The starting design is a 126-residue nanobody (VHH) modelled against a mostly helical surface of a DUF1844 domain-containing protein from unclassified Candidatus Bathyarchaeota. All structures and outcomes here come from computation, not measurement.

Target sequence: MSKPDPPGNSPQSFDLTALDLDHLLGLFINILTAKAWQYMGLRLIPGKEEAEKDLVKAAAAIDSLSVMVDKLAPRLPEEDLAGLRAILTDLQINYARQS

Starting design: QVQLQESGGGLVQPGGSLRLSCAASGFISTLSNMYWVRQAPEKGLEWVSTITAEDGSTYYKDSVKGRFTVSRDNAKNTLYLQMNSLKPEDAAQYYCAKGKNYPQDPFSISDSFIYRGQGTQVTVSS

The predicted pose of the binder on its target:
Amino acid sequence: MSKPDPPGNSPQSFDLTALDLDHLLGLFINILTAKAWQYMGLRLIPGKEEAEKDLVKAAAAIDSLSVMVDKLAPRLPEEDLAGLRAILTDLQINYARQS
Amino acid sequence: QVQLQESGGGLVQPGGSLRLSCAASGFISTLSNMYWVRQAPEKGLEWVSTITAEDGSTYYKDSVKGRFTVSRDNAKNTLYLQMNSLKPEDAAQYYCAKGKNYPQDPFSISDSFIYRGQGTQVTVSS
């Protein structure tokens, strides 16, 4: 007997719009950090060959990160904020070396 | 202020199940790797499981793979550990822990811990 297809997602499925803005921004910060390294050619995503290096997109990702970190700063513990700013500084330095 | 509070421990027989919870506040959980660690009497802290901030990847100590499942509900700011097929050697005080607030190598699972809660006791006896 073949199994029927699963029904559509239940109300308990993950839904990004259910996250408050602070948690959404935290998720986006992580994703954009990885993308910035990738677009500079300095990080591979596991399971993938290097995608096209694209310094225009790297700069856009870094600029977006800067704004998001600034918006989250009042809501972060001091150590967390210092860590994010250090990451942002590293991205900016490495971007300058690529361009 | 960062606060972590574990709950859900208890006494179970071998082969039983428990679900631990870790209520978190004072930080943005989607920016932090979260960990479960445990400590048996007169032993050091032992890493059990990681869920990463970057993509939610999960990692497990070999002795618990297939029996334990870590998960996170970011809307409730809560970390979970589902423990099935419990063995006497799983008895310990269990803690959740918050890692550093920056991206980490997804293949590194032995990072330092910055914060942890009070813990919850898991006892496995016949």

Numbering runs sequentially along each chain and follows no antibody scheme. In the binder's CDR1, I28 lies against target D22, H23, L72 and L76, and L31 against target G26, I29 and L84. Binder T30 rests on target H23 and L27, hydrogen-bonds to the H23 backbone, and bonds through its own backbone to target N30, as does A53 in CDR2. In CDR3, K98 forms a salt bridge with target D80, Y102 and P103 meet target I87, and I114 meets target E79. Binder V2 and F27 sit against target P77.

The first mutant changes S to F at position 29, in CDR1, and the predicted result is an improvement. Both side chains only graze target H23, so local contacts do not explain the gain. Elsewhere, binder framework residue N77 comes to rest on target H23 and binder Y102 on target G83, while binder I28 leaves target L72. The ring may act indirectly, by adjusting how the loop sits. This mutant becomes the running best, the design on which further changes are made and judged.

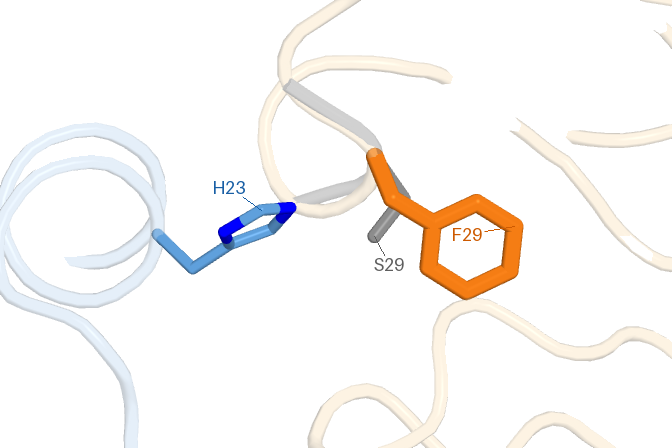
S to F at position 29 beside target H23, with the old side chain gray, the new one orange and target residues blue. These views use one predicted model apiece and draw its polar contacts as dashes; the description keeps to bonds found in a majority of the models.

Changing E to D at position 54, in CDR2, is predicted to weaken binding. Glutamate forms a salt bridge with target R43, whereas aspartate, one carbon shorter, lies against target N30. It probably pays the cost of holding a charge at the interface without reaching a partner. E54 stays.

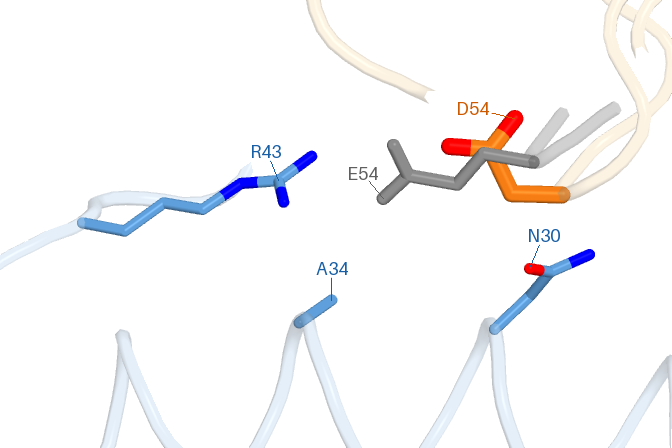
E to D at position 54, with target N30, A34 and R43.

With Y to E at position 102, in CDR3, the modelled complex seems far more loosely bound. Tyrosine covers target G83 and I87, a nonpolar patch that plausibly suits a ring much better than a carboxylate. The mutant cannot be placed reliably on the target, so its contacts are unknown, and it is dropped.

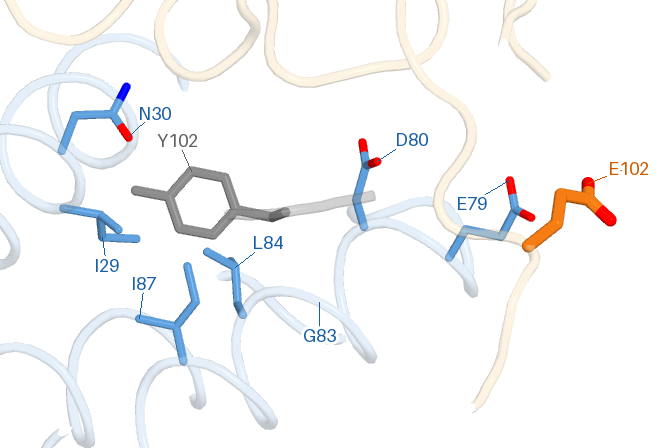
Y to E at position 102, laid onto the earlier pose, with target G83, L84, I87 and their neighbours.

Combining I to T at position 28 with Y to T at position 102 gives a large predicted setback. In the running best, isoleucine contacts target D22, H23 and L76, and tyrosine contacts target G83 and I87. The mutant has no dependable binding mode. Threonine removes nonpolar surface at both sites, but the share of each change cannot be separated. Neither is kept.

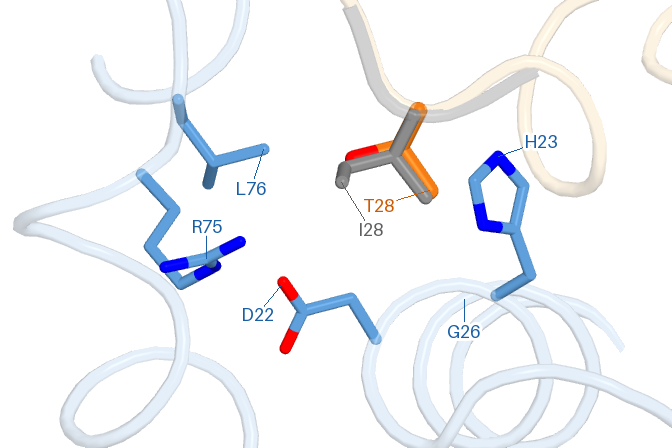
I to T at position 28, laid onto the earlier pose, with target D22, H23, G26, R75 and L76.

Changing I to F at position 28 is expected to weaken binding greatly. Isoleucine fits among target D22, H23 and L76, while phenylalanine leaves the binder's placement uncertain. Both are hydrophobic, which suggests that this site also selects for size and shape. I28 is retained.

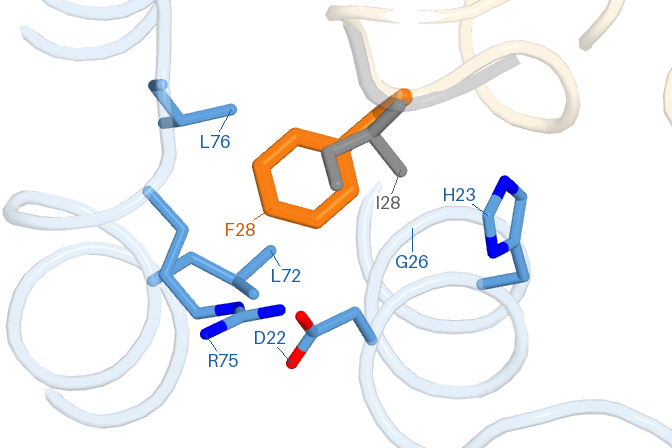
I to F at position 28, laid onto the earlier pose, with target D22, H23, L72, L76 and their neighbours.

With K to N at position 100 and Y to R at position 102, the computed complex seems more loosely bound. Lysine rests on target E79, but asparagine only brushes E79 and G83. Arginine likewise trades tyrosine's packing on target G83 and I87 for glancing contact with G83, A86, I87 and D90, and the binder shifts. Looser CDR3 packing is a likely cause, though neither change is isolated. The running best stands.

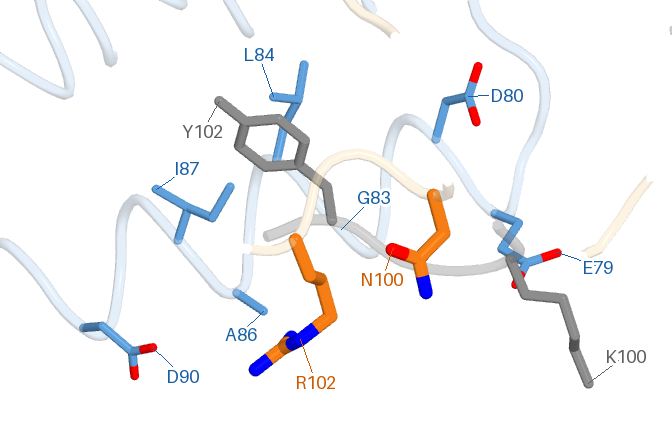
K to N at position 100 and Y to R at position 102, with target residues including E79, G83, I87 and D90.

For A to Q at position 53 together with Y to E at position 115, the prediction is a large setback. Beforehand, alanine lightly touches target N30 and tyrosine hydrogen-bonds to target E79; afterwards, no reliable arrangement emerges. Glutamine might crowd the interface, or glutamate might repel E79, and the pair cannot distinguish these possibilities. Both are discarded.

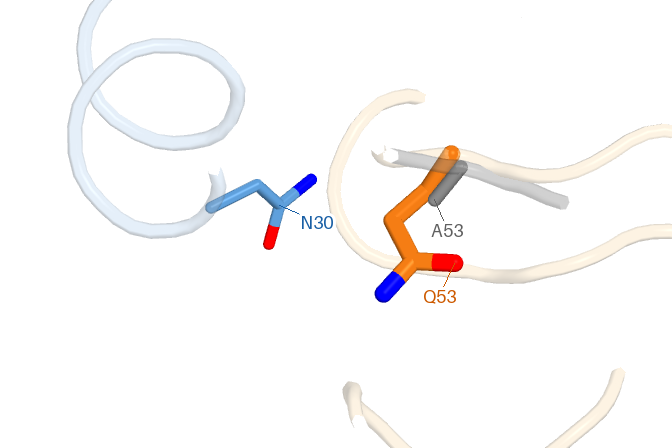
A to Q at position 53, with target N30.

Changing T to L at position 30 sharply weakens predicted binding. In the running best, threonine lies against target H23 and L27, hydrogen-bonds to their backbones, and bonds through its own backbone to target N30. Leucine is larger and has no hydroxyl, so it probably cannot reproduce this close fit. The mutant's position on the target is unresolved, and T30 stays.

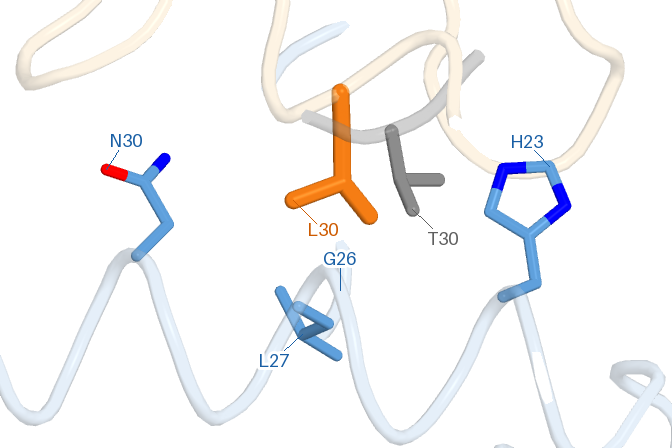
T to L at position 30, with target H23, G26, L27 and N30.

With E to T at position 54, the modelled complex seems about as tightly bound. The salt bridge to target R43 gives way to packing on target N30. Aspartate makes the same exchange and fares worse, suggesting that a neutral side chain is easier to accommodate there. The running best is unchanged.

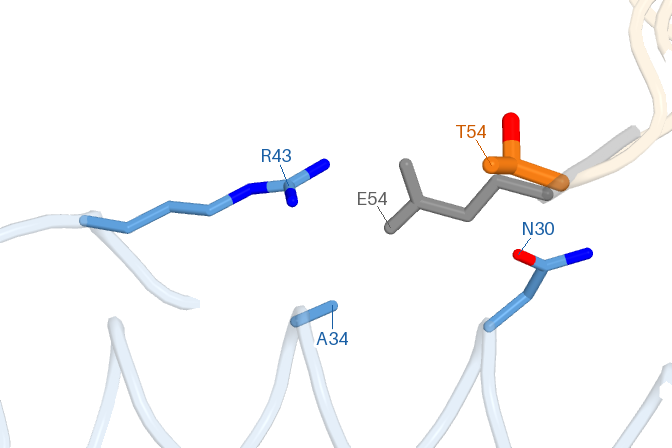
E to T at position 54, with target N30, A34 and R43.

Pairing N to R at position 101 with P to G at position 103 yields a predicted improvement. Asparagine has no consistent target contact, whereas arginine lies along target E79, A82 and G83 and forms a salt bridge with E79. Position 103 makes no steady contact in either design, but binder Y102 gains a backbone hydrogen bond to target D80. Arginine suits this acidic stretch, and glycine may free the loop to settle, so neither earns sole credit. Both enter the running best.

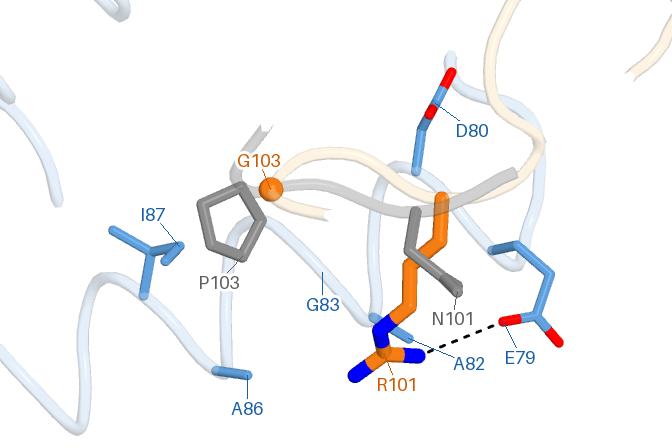
N to R at position 101 and P to G at position 103, with target residues including E79, D80, A82 and G83.

Changing Y to L at position 102 is predicted to weaken binding. Tyrosine now spans target D80, G83, L84 and I87, with a hydrogen bond to target N30 and a backbone bond to D80. Leucine keeps only the packing on D80 and L84. Binder R101 also loses its salt bridge and its packing on target E79 and A82, although binder Y115 gains a hydrogen bond to E79. Hydrophobicity alone apparently cannot replace the broad ring and its hydroxyl. Y102 is retained.

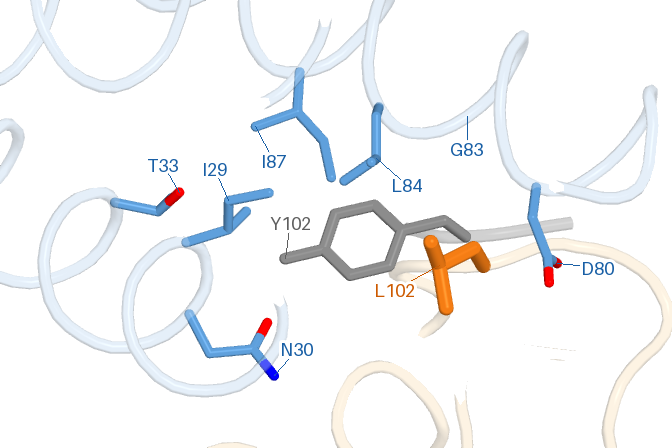
Y to L at position 102, with target residues including N30, D80, G83, L84 and I87.

With L to S at position 31, the computed complex seems far more loosely bound. Leucine covers target G26 and I29 while its backbone bonds to target N30. Glycine leaves room on a helix surface, which small, polar serine probably fails to fill. No trustworthy placement results, and the change is dropped.

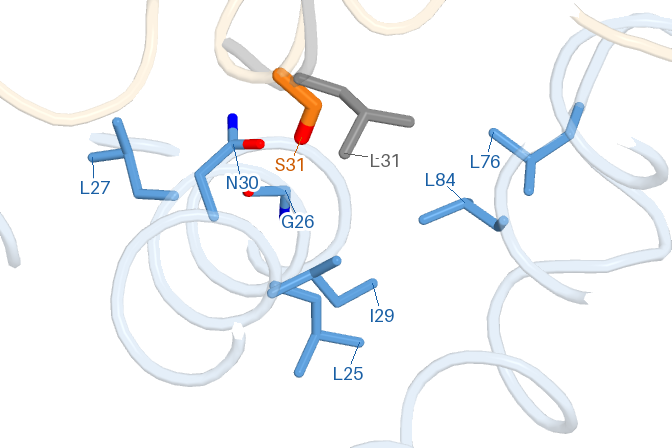
L to S at position 31, laid onto the earlier pose, with target G26, I29, N30 and their neighbours.

For E to I at position 54, the prediction is an improvement. Glutamate here touches target A34 and pairs with target R43; isoleucine instead nestles against target N30 and I31. Together with the aspartate and threonine results, this suggests that enough nonpolar surface can outweigh the lost salt bridge. I54 joins the running best.

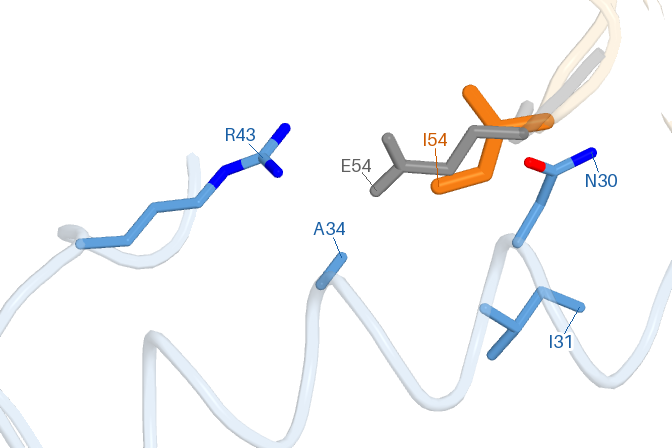
E to I at position 54, with target N30, I31, A34 and R43.

Changing T to Y at position 30 is expected to weaken binding severely. Threonine sits against target H23 and L27, close enough to bond to the H23 backbone, whereas the tyrosine mutant has no well-defined placement. As with leucine, the side chain is probably too large for the space. The change is discarded.

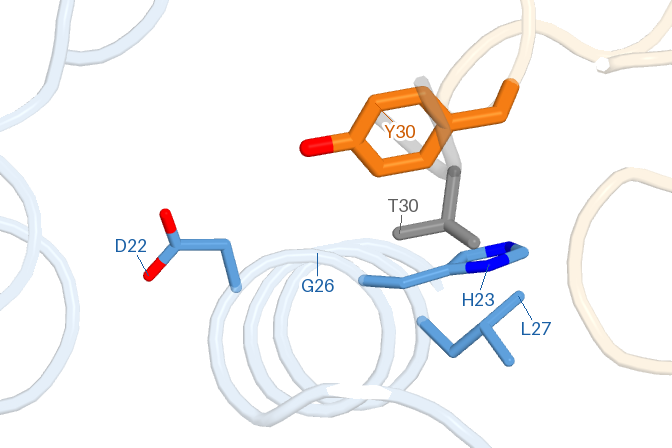
T to Y at position 30, with target D22, H23, G26 and L27.

With T to S at position 30, the modelled complex seems far more loosely bound. Serine preserves the packing on target H23 and L27 and the hydrogen bonds to target H23 and N30, so the contacts do not explain the loss. Threonine's methyl group may fill a small space or orient the hydroxyl. T30 stays.

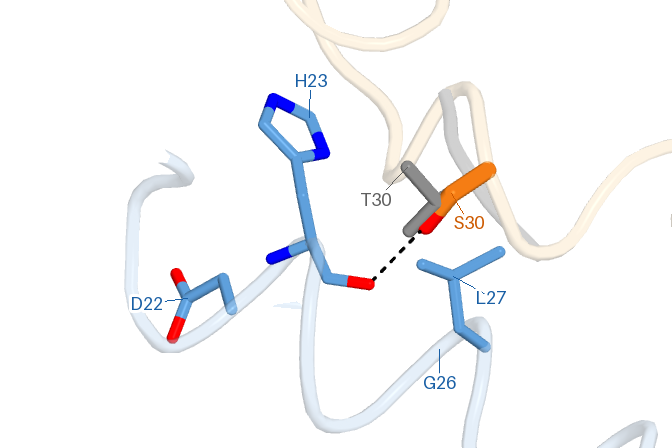
T to S at position 30, with target D22, H23, G26 and L27.

For L to T at position 31, the predicted result is a large setback. Threonine still meets target G26 but loses leucine's contact with target I29 and the backbone bond to target N30. Binder T30 also parts from target L27, and binder R101 from target A82. As with serine, a shorter, more polar side chain seems unable to seat the loop. L31 is retained.

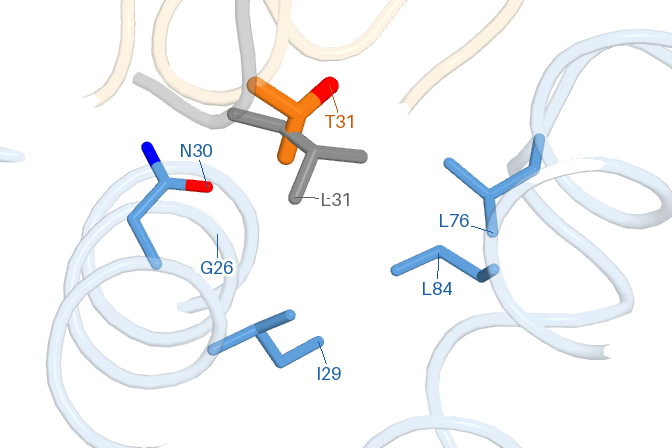
L to T at position 31, with target G26, I29, N30, L76 and L84.

The best design overall carries S to F at position 29, E to I at position 54, N to R at position 101 and P to G at position 103. It ranks far above the starting design, and its interface is predicted with confidence.

Final design: QVQLQESGGGLVQPGGSLRLSCAASGFIFTLSNMYWVRQAPEKGLEWVSTITAIDGSTYYKDSVKGRFTVSRDNAKNTLYLQMNSLKPEDAAQYYCAKGKRYGQDPFSISDSFIYRGQGTQVTVSS

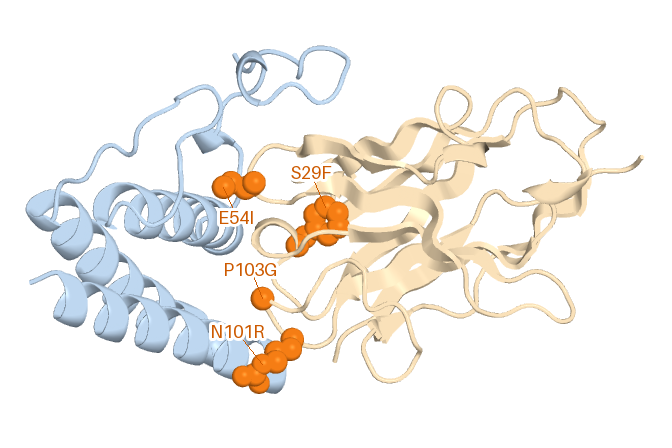
The whole final complex, with the target pale blue, the binder pale orange and side chains that differ from the start as orange spheres.

Against this target, the predictions favor a closely fitted CDR1: isoleucine at position 28 against target D22 and L76, threonine at 30 against target H23 and L27, and leucine at 31 over target G26 and I29. In CDR3, they favor tyrosine at 102, covering target G83, L84 and I87 and bonding to target N30. Basic residues complement target D80 and E79: lysine at 98, which is never varied, and arginine at 101, which is assessed only alongside glycine at 103. Nonpolar isoleucine is preferred at 54, and phenylalanine at 29 appears to help indirectly. The changes to avoid are a bulky ring at 28, either larger side chains or serine at 30, small polar residues at 31, aspartate at 54, and charged or aliphatic replacements for the tyrosine at 102.